Interviewer: The target is a nitroreductase from Actinomycetes: MSLSPRSLSLWYQRKMNERTVTRIRNKSGSMWGMEMLILRTTGRRSGLVRETPLSWFADGDHWLVVASGGGDRNPDWFANLTANPGGVSVERHGEAPVAVRPVVLDADERATAWNRVVEAQPRYAKYQKKSSREYPLVKLVASQ

The starting minibinder is: GLTPEQQREKERQIREVLRAIEKLMDKFVEDKSLDALDAVADAAQAGVDELAEAESPNALSDEALEVARQLVKDFRRLPRSGNFQ

The predicted pose of the binder on its target:
Amino acid sequence: MSLSPRSLSLWYQRKMNERTVTRIRNKSGSMWGMEMLILRTTGRRSGLVRETPLSWFADGDHWLVVASGGGDRNPDWFANLTANPGGVSVERHGEAPVAVRPVVLDADERATAWNRVVEAQPRYAKYQKKSSREYPLVKLVASQ
Amino acid sequence: GLTPEQQREKERQIREVLRAIEKLMDKFVEDKSLDALDAVADAAQAGVDELAEAESPNALSDEALEVARQLVKDFRRLPRSGNFQ
């Protein structure tokens, strides 16, 4: 492994994902005061399963997730689910994985859903204000 | 270029930074509030700032300092978004 800041940052992010997934799977469906799920996507280049811990919000009977992340680009999981929407599932603590159909919200749907996200977790308004990009919102609909 | 001795010292410093960051990983997965994790990030940032102002023999190489800054930034961002890239 290279000791450059970039490669160490990527290693660190992967390790934190692994630890967080393990805690969600084995200990609790919530962390940091937020409801959490494990999103499984298929890597668009590798074809390998990727597990990402995400906070989620209720949208009717569906899970709503925010493609926030700290960078100027959308997170890899968003790119993966866009490229391979049929390879997406959700796992919550204590439950078996559920296949889902991801639906990226359009501008009108996003505006309404965003208000609910901010109402539930006001911190997201602060995150969005500091970001150079508008976070996509994705509704995860159980396939069956 | 760095001499072999300077290269080894730089690598030693980067490894010490990684060890300190490992302790932050432990804090991150604890069931803490986001405000508590922000306080941990603030403390880590203050330590990095102090090291950035240190003079020999306590000075970090520029690369080790850049690593430390990047990893504190990563730590601060992760709980705020609820997801990773």

Designer: All structures and binding effects here are computed predictions, not experimental measurements.

Interviewer: The first step combines Leu18Val, Met25Arg and Ser81Tyr in the binder. What do the original residues touch, and what happens?

Designer: Leu18 rests on target Leu8, Met25 lies among target Trp11, Tyr12, Lys15, Met16 and Arg19, and the Ser81 backbone hydrogen-bonds to target Tyr124. Together the swaps are predicted to strongly destabilize the complex. No reliable pose emerges. Arginine may be repelled by target Lys15 and Arg19, but the blame cannot be assigned to one swap.

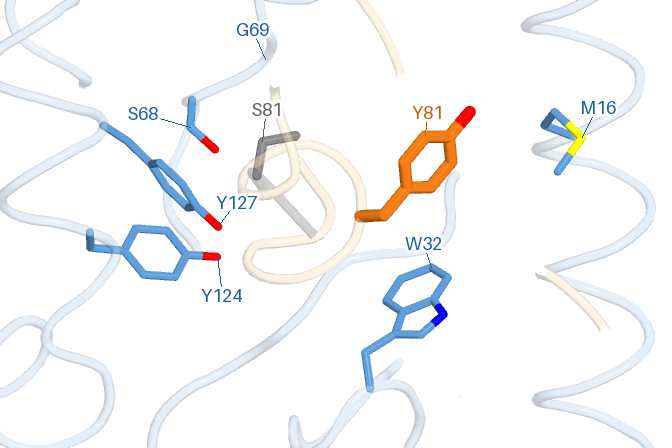
Ser81Tyr laid onto the earlier pose, with the old side chain gray, the new one orange and target residues, including Tyr124 and Tyr127, blue. In every panel, a dashed line is a polar contact in that particular model; the description keeps to bonds found in a majority of the models.

Interviewer: Binder Glu11, in the first helix, touches target Leu3. What does Glu11Leu do?

Designer: It is predicted to be harmful. Pairing two leucines sounds reasonable, but the pose is too uncertain for contacts to explain the result.

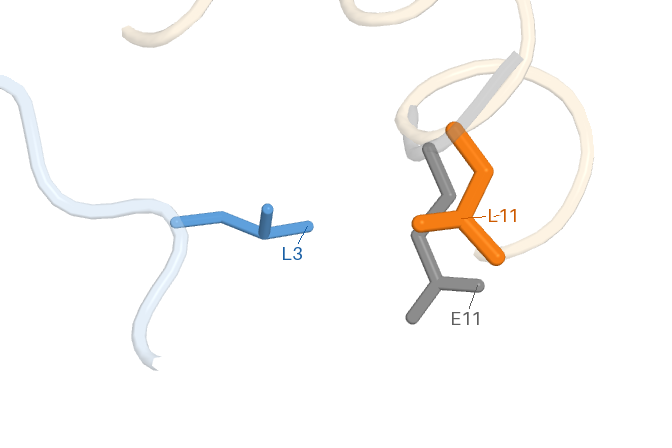
Glu11Leu beside target Leu3.

Interviewer: Further along that helix, Asp26 forms a salt bridge with target Arg19. How about Asp26Asn?

Designer: The swap is predicted to destabilize the complex, so the start remains the best design so far. There is no dependable pose, but asparagine is similar in size and neutral, which suggests the charge matters.

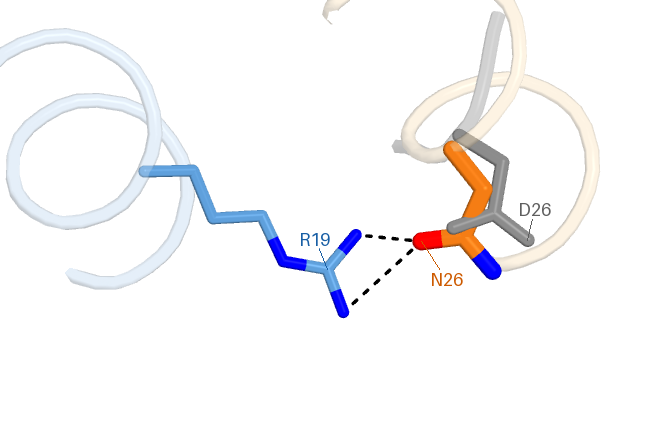
Asp26Asn beside target Arg19.

Interviewer: In the binder's third helix, Leu78 leans on target Met16. What comes of Leu78Tyr?

Designer: It is predicted to stabilize the complex greatly and is carried forward. The ring contacts target Tyr12, Met16 and Trp32, with hydrogen bonds to target Asn17 and Thr20. The pose shifts, bringing binder Leu18, Ile21 and Glu22 against target Trp11. Tyrosine probably suits this site by offering both a nonpolar face and a polar tip.

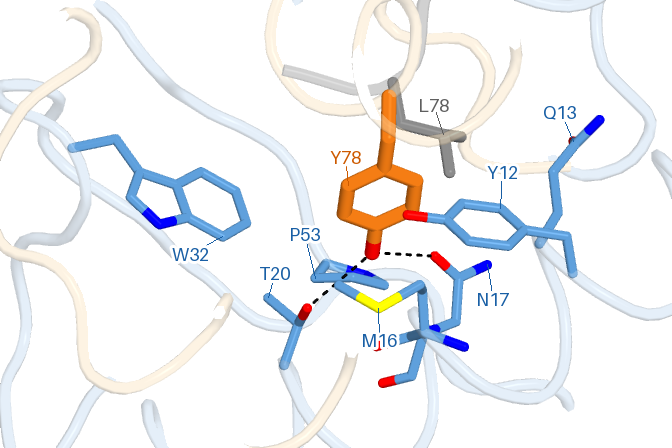
Leu78Tyr among target Tyr12, Met16, Asn17, Thr20 and Trp32.

Interviewer: What about Met25Leu, where the binder's methionine lies along the target helix from Trp11 to Arg19?

Designer: That is predicted to be very harmful. Leucine keeps the other neighbors but loses target Trp11, and binder Phe28 stops packing against target Trp32. Methionine's longer, flexible chain may fit where a branched one cannot.

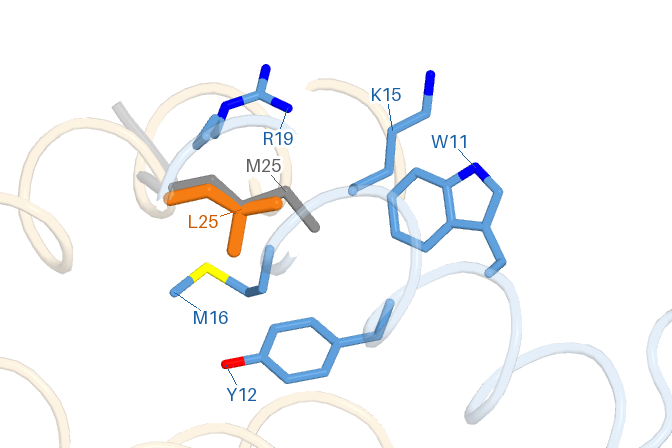
Met25Leu with target Trp11, Tyr12, Lys15, Met16 and Arg19.

Interviewer: Ser33, in a binder loop, only grazes target Trp32. How does Ser33Phe fare?

Designer: It is predicted to destabilize the complex severely. The ring finds no lasting partner, and packing between binder Phe28 and target Trp32 is again lost. Perhaps this turn into the second helix needs a small, polar residue.

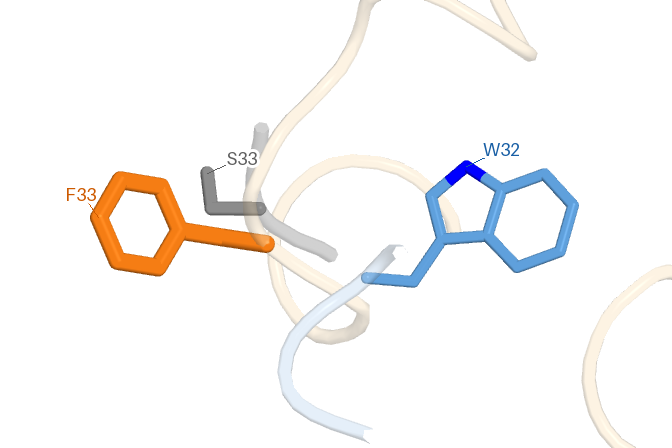
Ser33Phe near target Trp32.

Interviewer: Binder Leu18 now touches target Met1 and Trp11. What follows from Leu18Ile?

Designer: The swap is predicted to be harmless, with no real gain, so leucine stays. Isoleucine reaches the same partners, suggesting that either nonpolar shape serves.

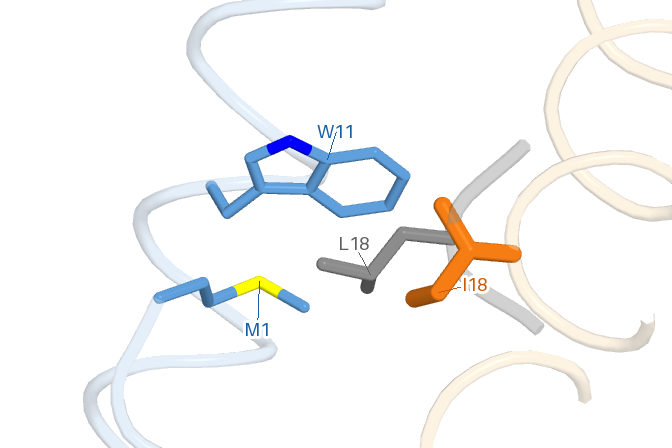
Leu18Ile beside target Met1 and Trp11.

Interviewer: And Tyr78Met, replacing the binder ring that meets target Tyr12, Met16 and Trp32 and bonds to target Asn17 and Thr20?

Designer: This step is predicted to be very harmful, leaving no trustworthy pose. Like leucine, methionine lacks both ring and hydroxyl, so nonpolar bulk alone seems insufficient. Which feature matters more remains open.

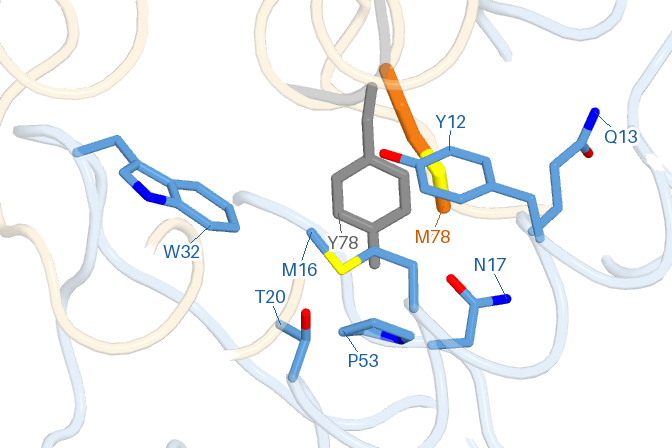
Tyr78Met among target Tyr12, Met16, Asn17, Thr20 and Trp32.

Interviewer: Val29, late in the binder's first helix, contacts target Arg19, Arg23 and Met31. What does Val29Ile change?

Designer: Stability is predicted to stay about level, and valine remains. Isoleucine keeps those contacts and the backbone hydrogen bond to target Arg23. It also reaches target Trp32, apparently to little benefit.

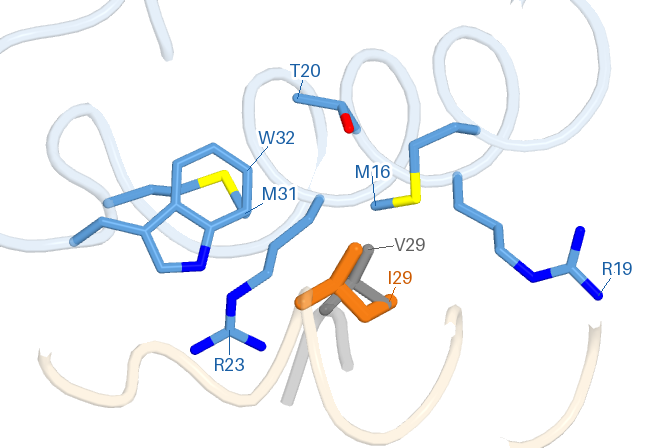
Val29Ile with target Arg19, Arg23, Met31 and Trp32.

Interviewer: Leu71, in the binder's third helix, sits against target Leu8, Trp11 and Tyr12. What about Leu71Gln?

Designer: Glutamine is predicted to sharply destabilize the complex. The binder cannot be placed with confidence, but a likely cause is the cost of burying an amide among nonpolar surfaces.

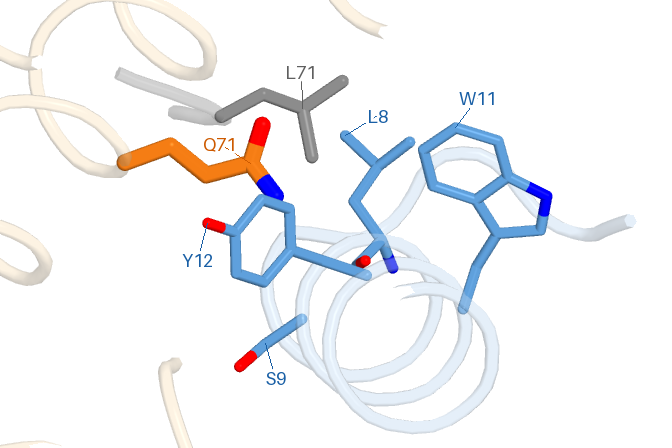
Leu71Gln laid onto the earlier pose, with target Leu8, Ser9, Trp11 and Tyr12.

Interviewer: Binder Ile14, in the first helix, touches target Leu3. How does Ile14Trp turn out?

Designer: It is predicted to be very harmful. Tryptophan adds target Met1 as a partner, but binder Glu22 loses its contact with target Trp11 and its salt bridge to target Arg19. The bulky ring may push the helix out of position.

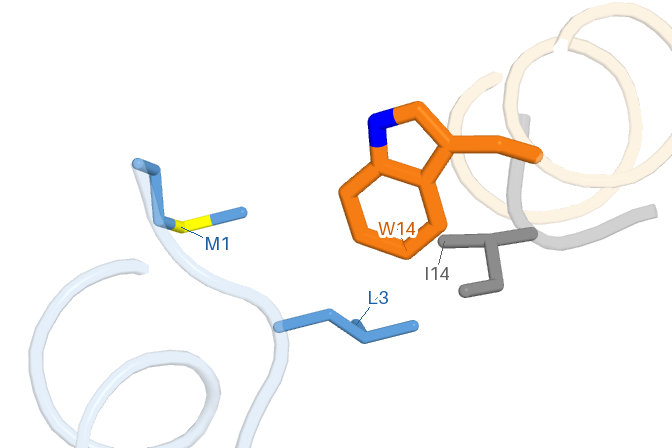
Ile14Trp near target Met1 and Leu3, with the old binder laid onto the new pose.

Interviewer: Binder Asp31, in the loop after that helix, just brushes target Trp32. What is the effect of Asp31Val?

Designer: It is predicted to be helpful and joins Tyr78 in the best design so far. Valine itself still hardly meets the target. However, binder Leu34 gains target Met34, and binder Asp35 and Asp38 form salt bridges with target Arg123. The benefit may be indirect, through how the loop positions the second helix.

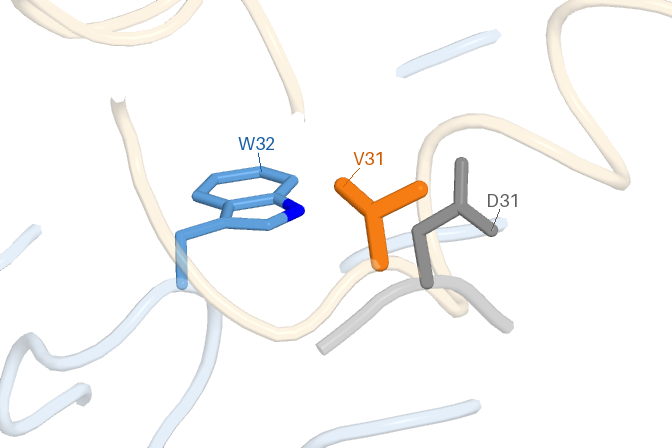
Asp31Val near target Trp32.

Interviewer: In that second helix, Leu37 rests on target Trp32. And Leu37Tyr?

Designer: Tyrosine is predicted to be harmless but no advance, so it is not kept. It touches the same tryptophan, which seems to accept either an aliphatic or an aromatic neighbor here.

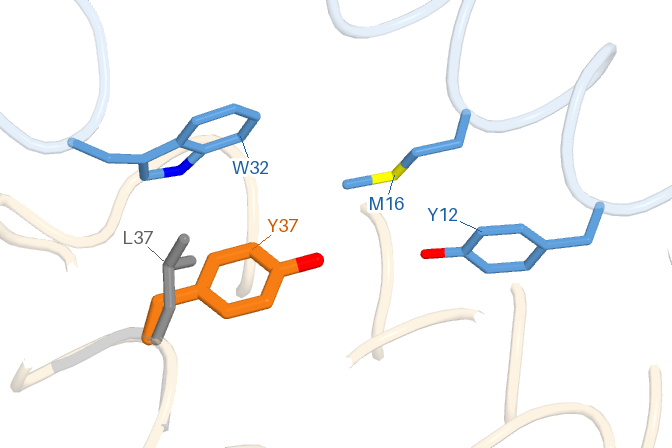
Leu37Tyr with target Tyr12, Met16 and Trp32.

Interviewer: Nearby, binder Leu34 contacts target Met34 and Arg123 and shares a backbone hydrogen bond with target Trp32. What does Leu34Glu do?

Designer: It is predicted to be about neutral, and leucine stays. Glutamate forms a salt bridge with target Arg123 while binder Asp35 and Asp38 lose theirs, so the gains and losses plausibly cancel.

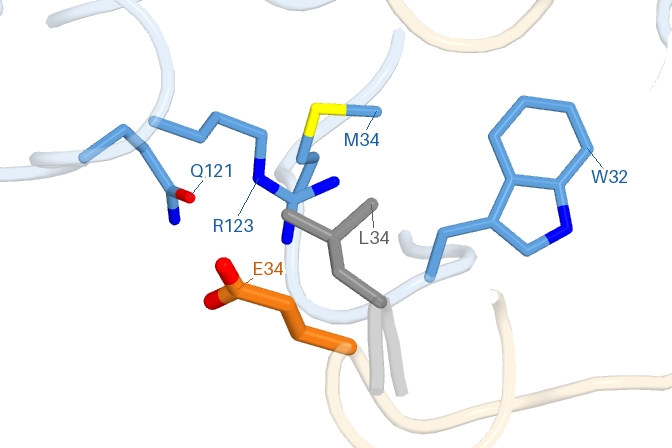
Leu34Glu with target Trp32, Met34, Gln121 and Arg123.

Interviewer: Phe75, in the binder's third helix, lies against target Tyr12. What happens with Phe75Lys?

Designer: The swap is predicted to destabilize the complex greatly. Lysine makes no stable contact, the pose moves, and binder Tyr78 loses its packing against target Tyr12 and Met16 and a hydrogen bond to target Asn17. A charge probably disrupts this nonpolar cluster.

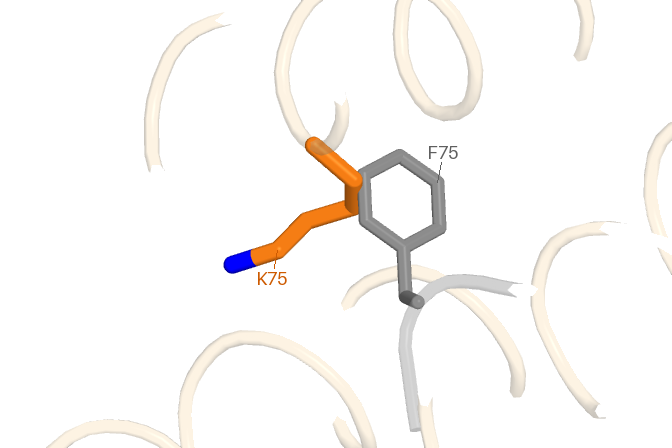
Phe75Lys with the old binder laid onto the new pose and no target residue close enough to draw.

Interviewer: Earlier in that helix, Val67 touches target Leu8. How about Val67Ile?

Designer: It is predicted to make little difference, so valine is retained. Isoleucine meets the same leucine, and there appears to be room for its extra carbon.

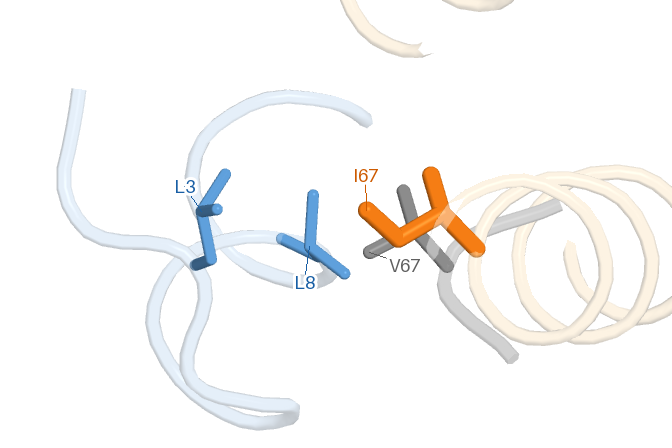
Val67Ile near target Leu3 and Leu8.

Interviewer: What about Phe28Leu, Glu66Arg and Phe75Met together? Binder Phe28, in the first helix, touches target Met16 and hydrogen-bonds through its backbone to target Trp32. In the third helix, Glu66 has no regular target partner, and Phe75 meets target Tyr12.

Designer: The combination is predicted to stabilize the complex, and all three are kept. Leu28 retains the backbone bond but loses the packing, Arg66 has no regular partner either, and Met75 still touches target Tyr12, presumably because it is nonpolar, unlike lysine. Elsewhere, binder Leu34 packs against target Trp32 and binder Gln70 hydrogen-bonds to target Ser9, while the salt bridges to target Arg123 disappear. No single swap can take the credit.

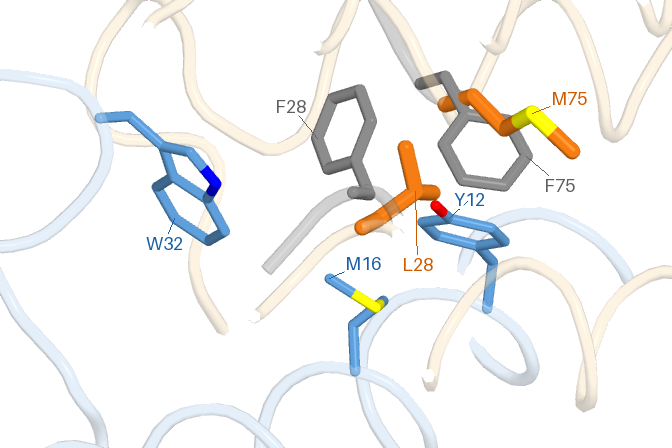
Phe28Leu and Phe75Met with target Tyr12, Met16 and Trp32.

Interviewer: Which design is best overall?

Designer: The one carrying Phe28Leu, Asp31Val, Glu66Arg, Phe75Met and Leu78Tyr. Its interface is confidently modelled, and it is predicted to form a far more stable complex than the start.

Its sequence is: GLTPEQQREKERQIREVLRAIEKLMDKLVEVKSLDALDAVADAAQAGVDELAEAESPNALSDEALRVARQLVKDMRRYPRSGNFQ

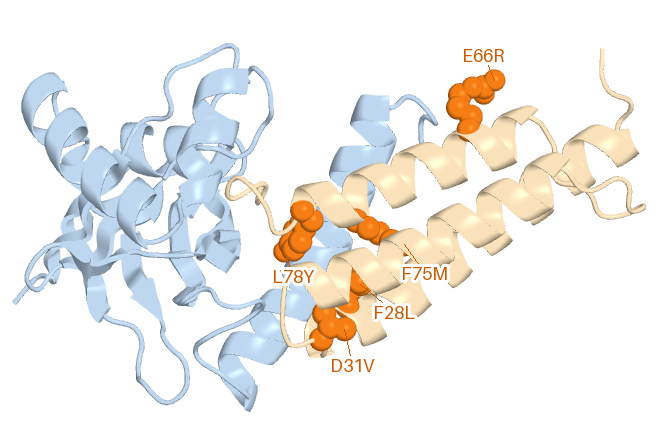
The final complex, with the target pale blue, the binder pale orange and side chains that differ from the start as orange spheres.

Interviewer: What does this target want from a binder?

Designer: The predictions favor a close nonpolar fit along target Leu8, Trp11, Tyr12 and Met16, extending to target Trp32. On the binder, they favor tyrosine at 78 for packing and hydrogen bonding, methionine at 25, leucine at 71 and a nonpolar side chain at 75. An acidic residue at 26 suits target Arg19, and valine is preferred to aspartate at 31. Binder positions 18, 29 and 67 accept isoleucine, 37 accepts tyrosine and 34 accepts glutamate, all without clear gain.

They disfavor charged or polar side chains in the central patch, large rings at binder positions 14 and 33, and leucine at 11. Even a conservative swap can be costly at 25, and an added contact may count for little if the surrounding interface gives way.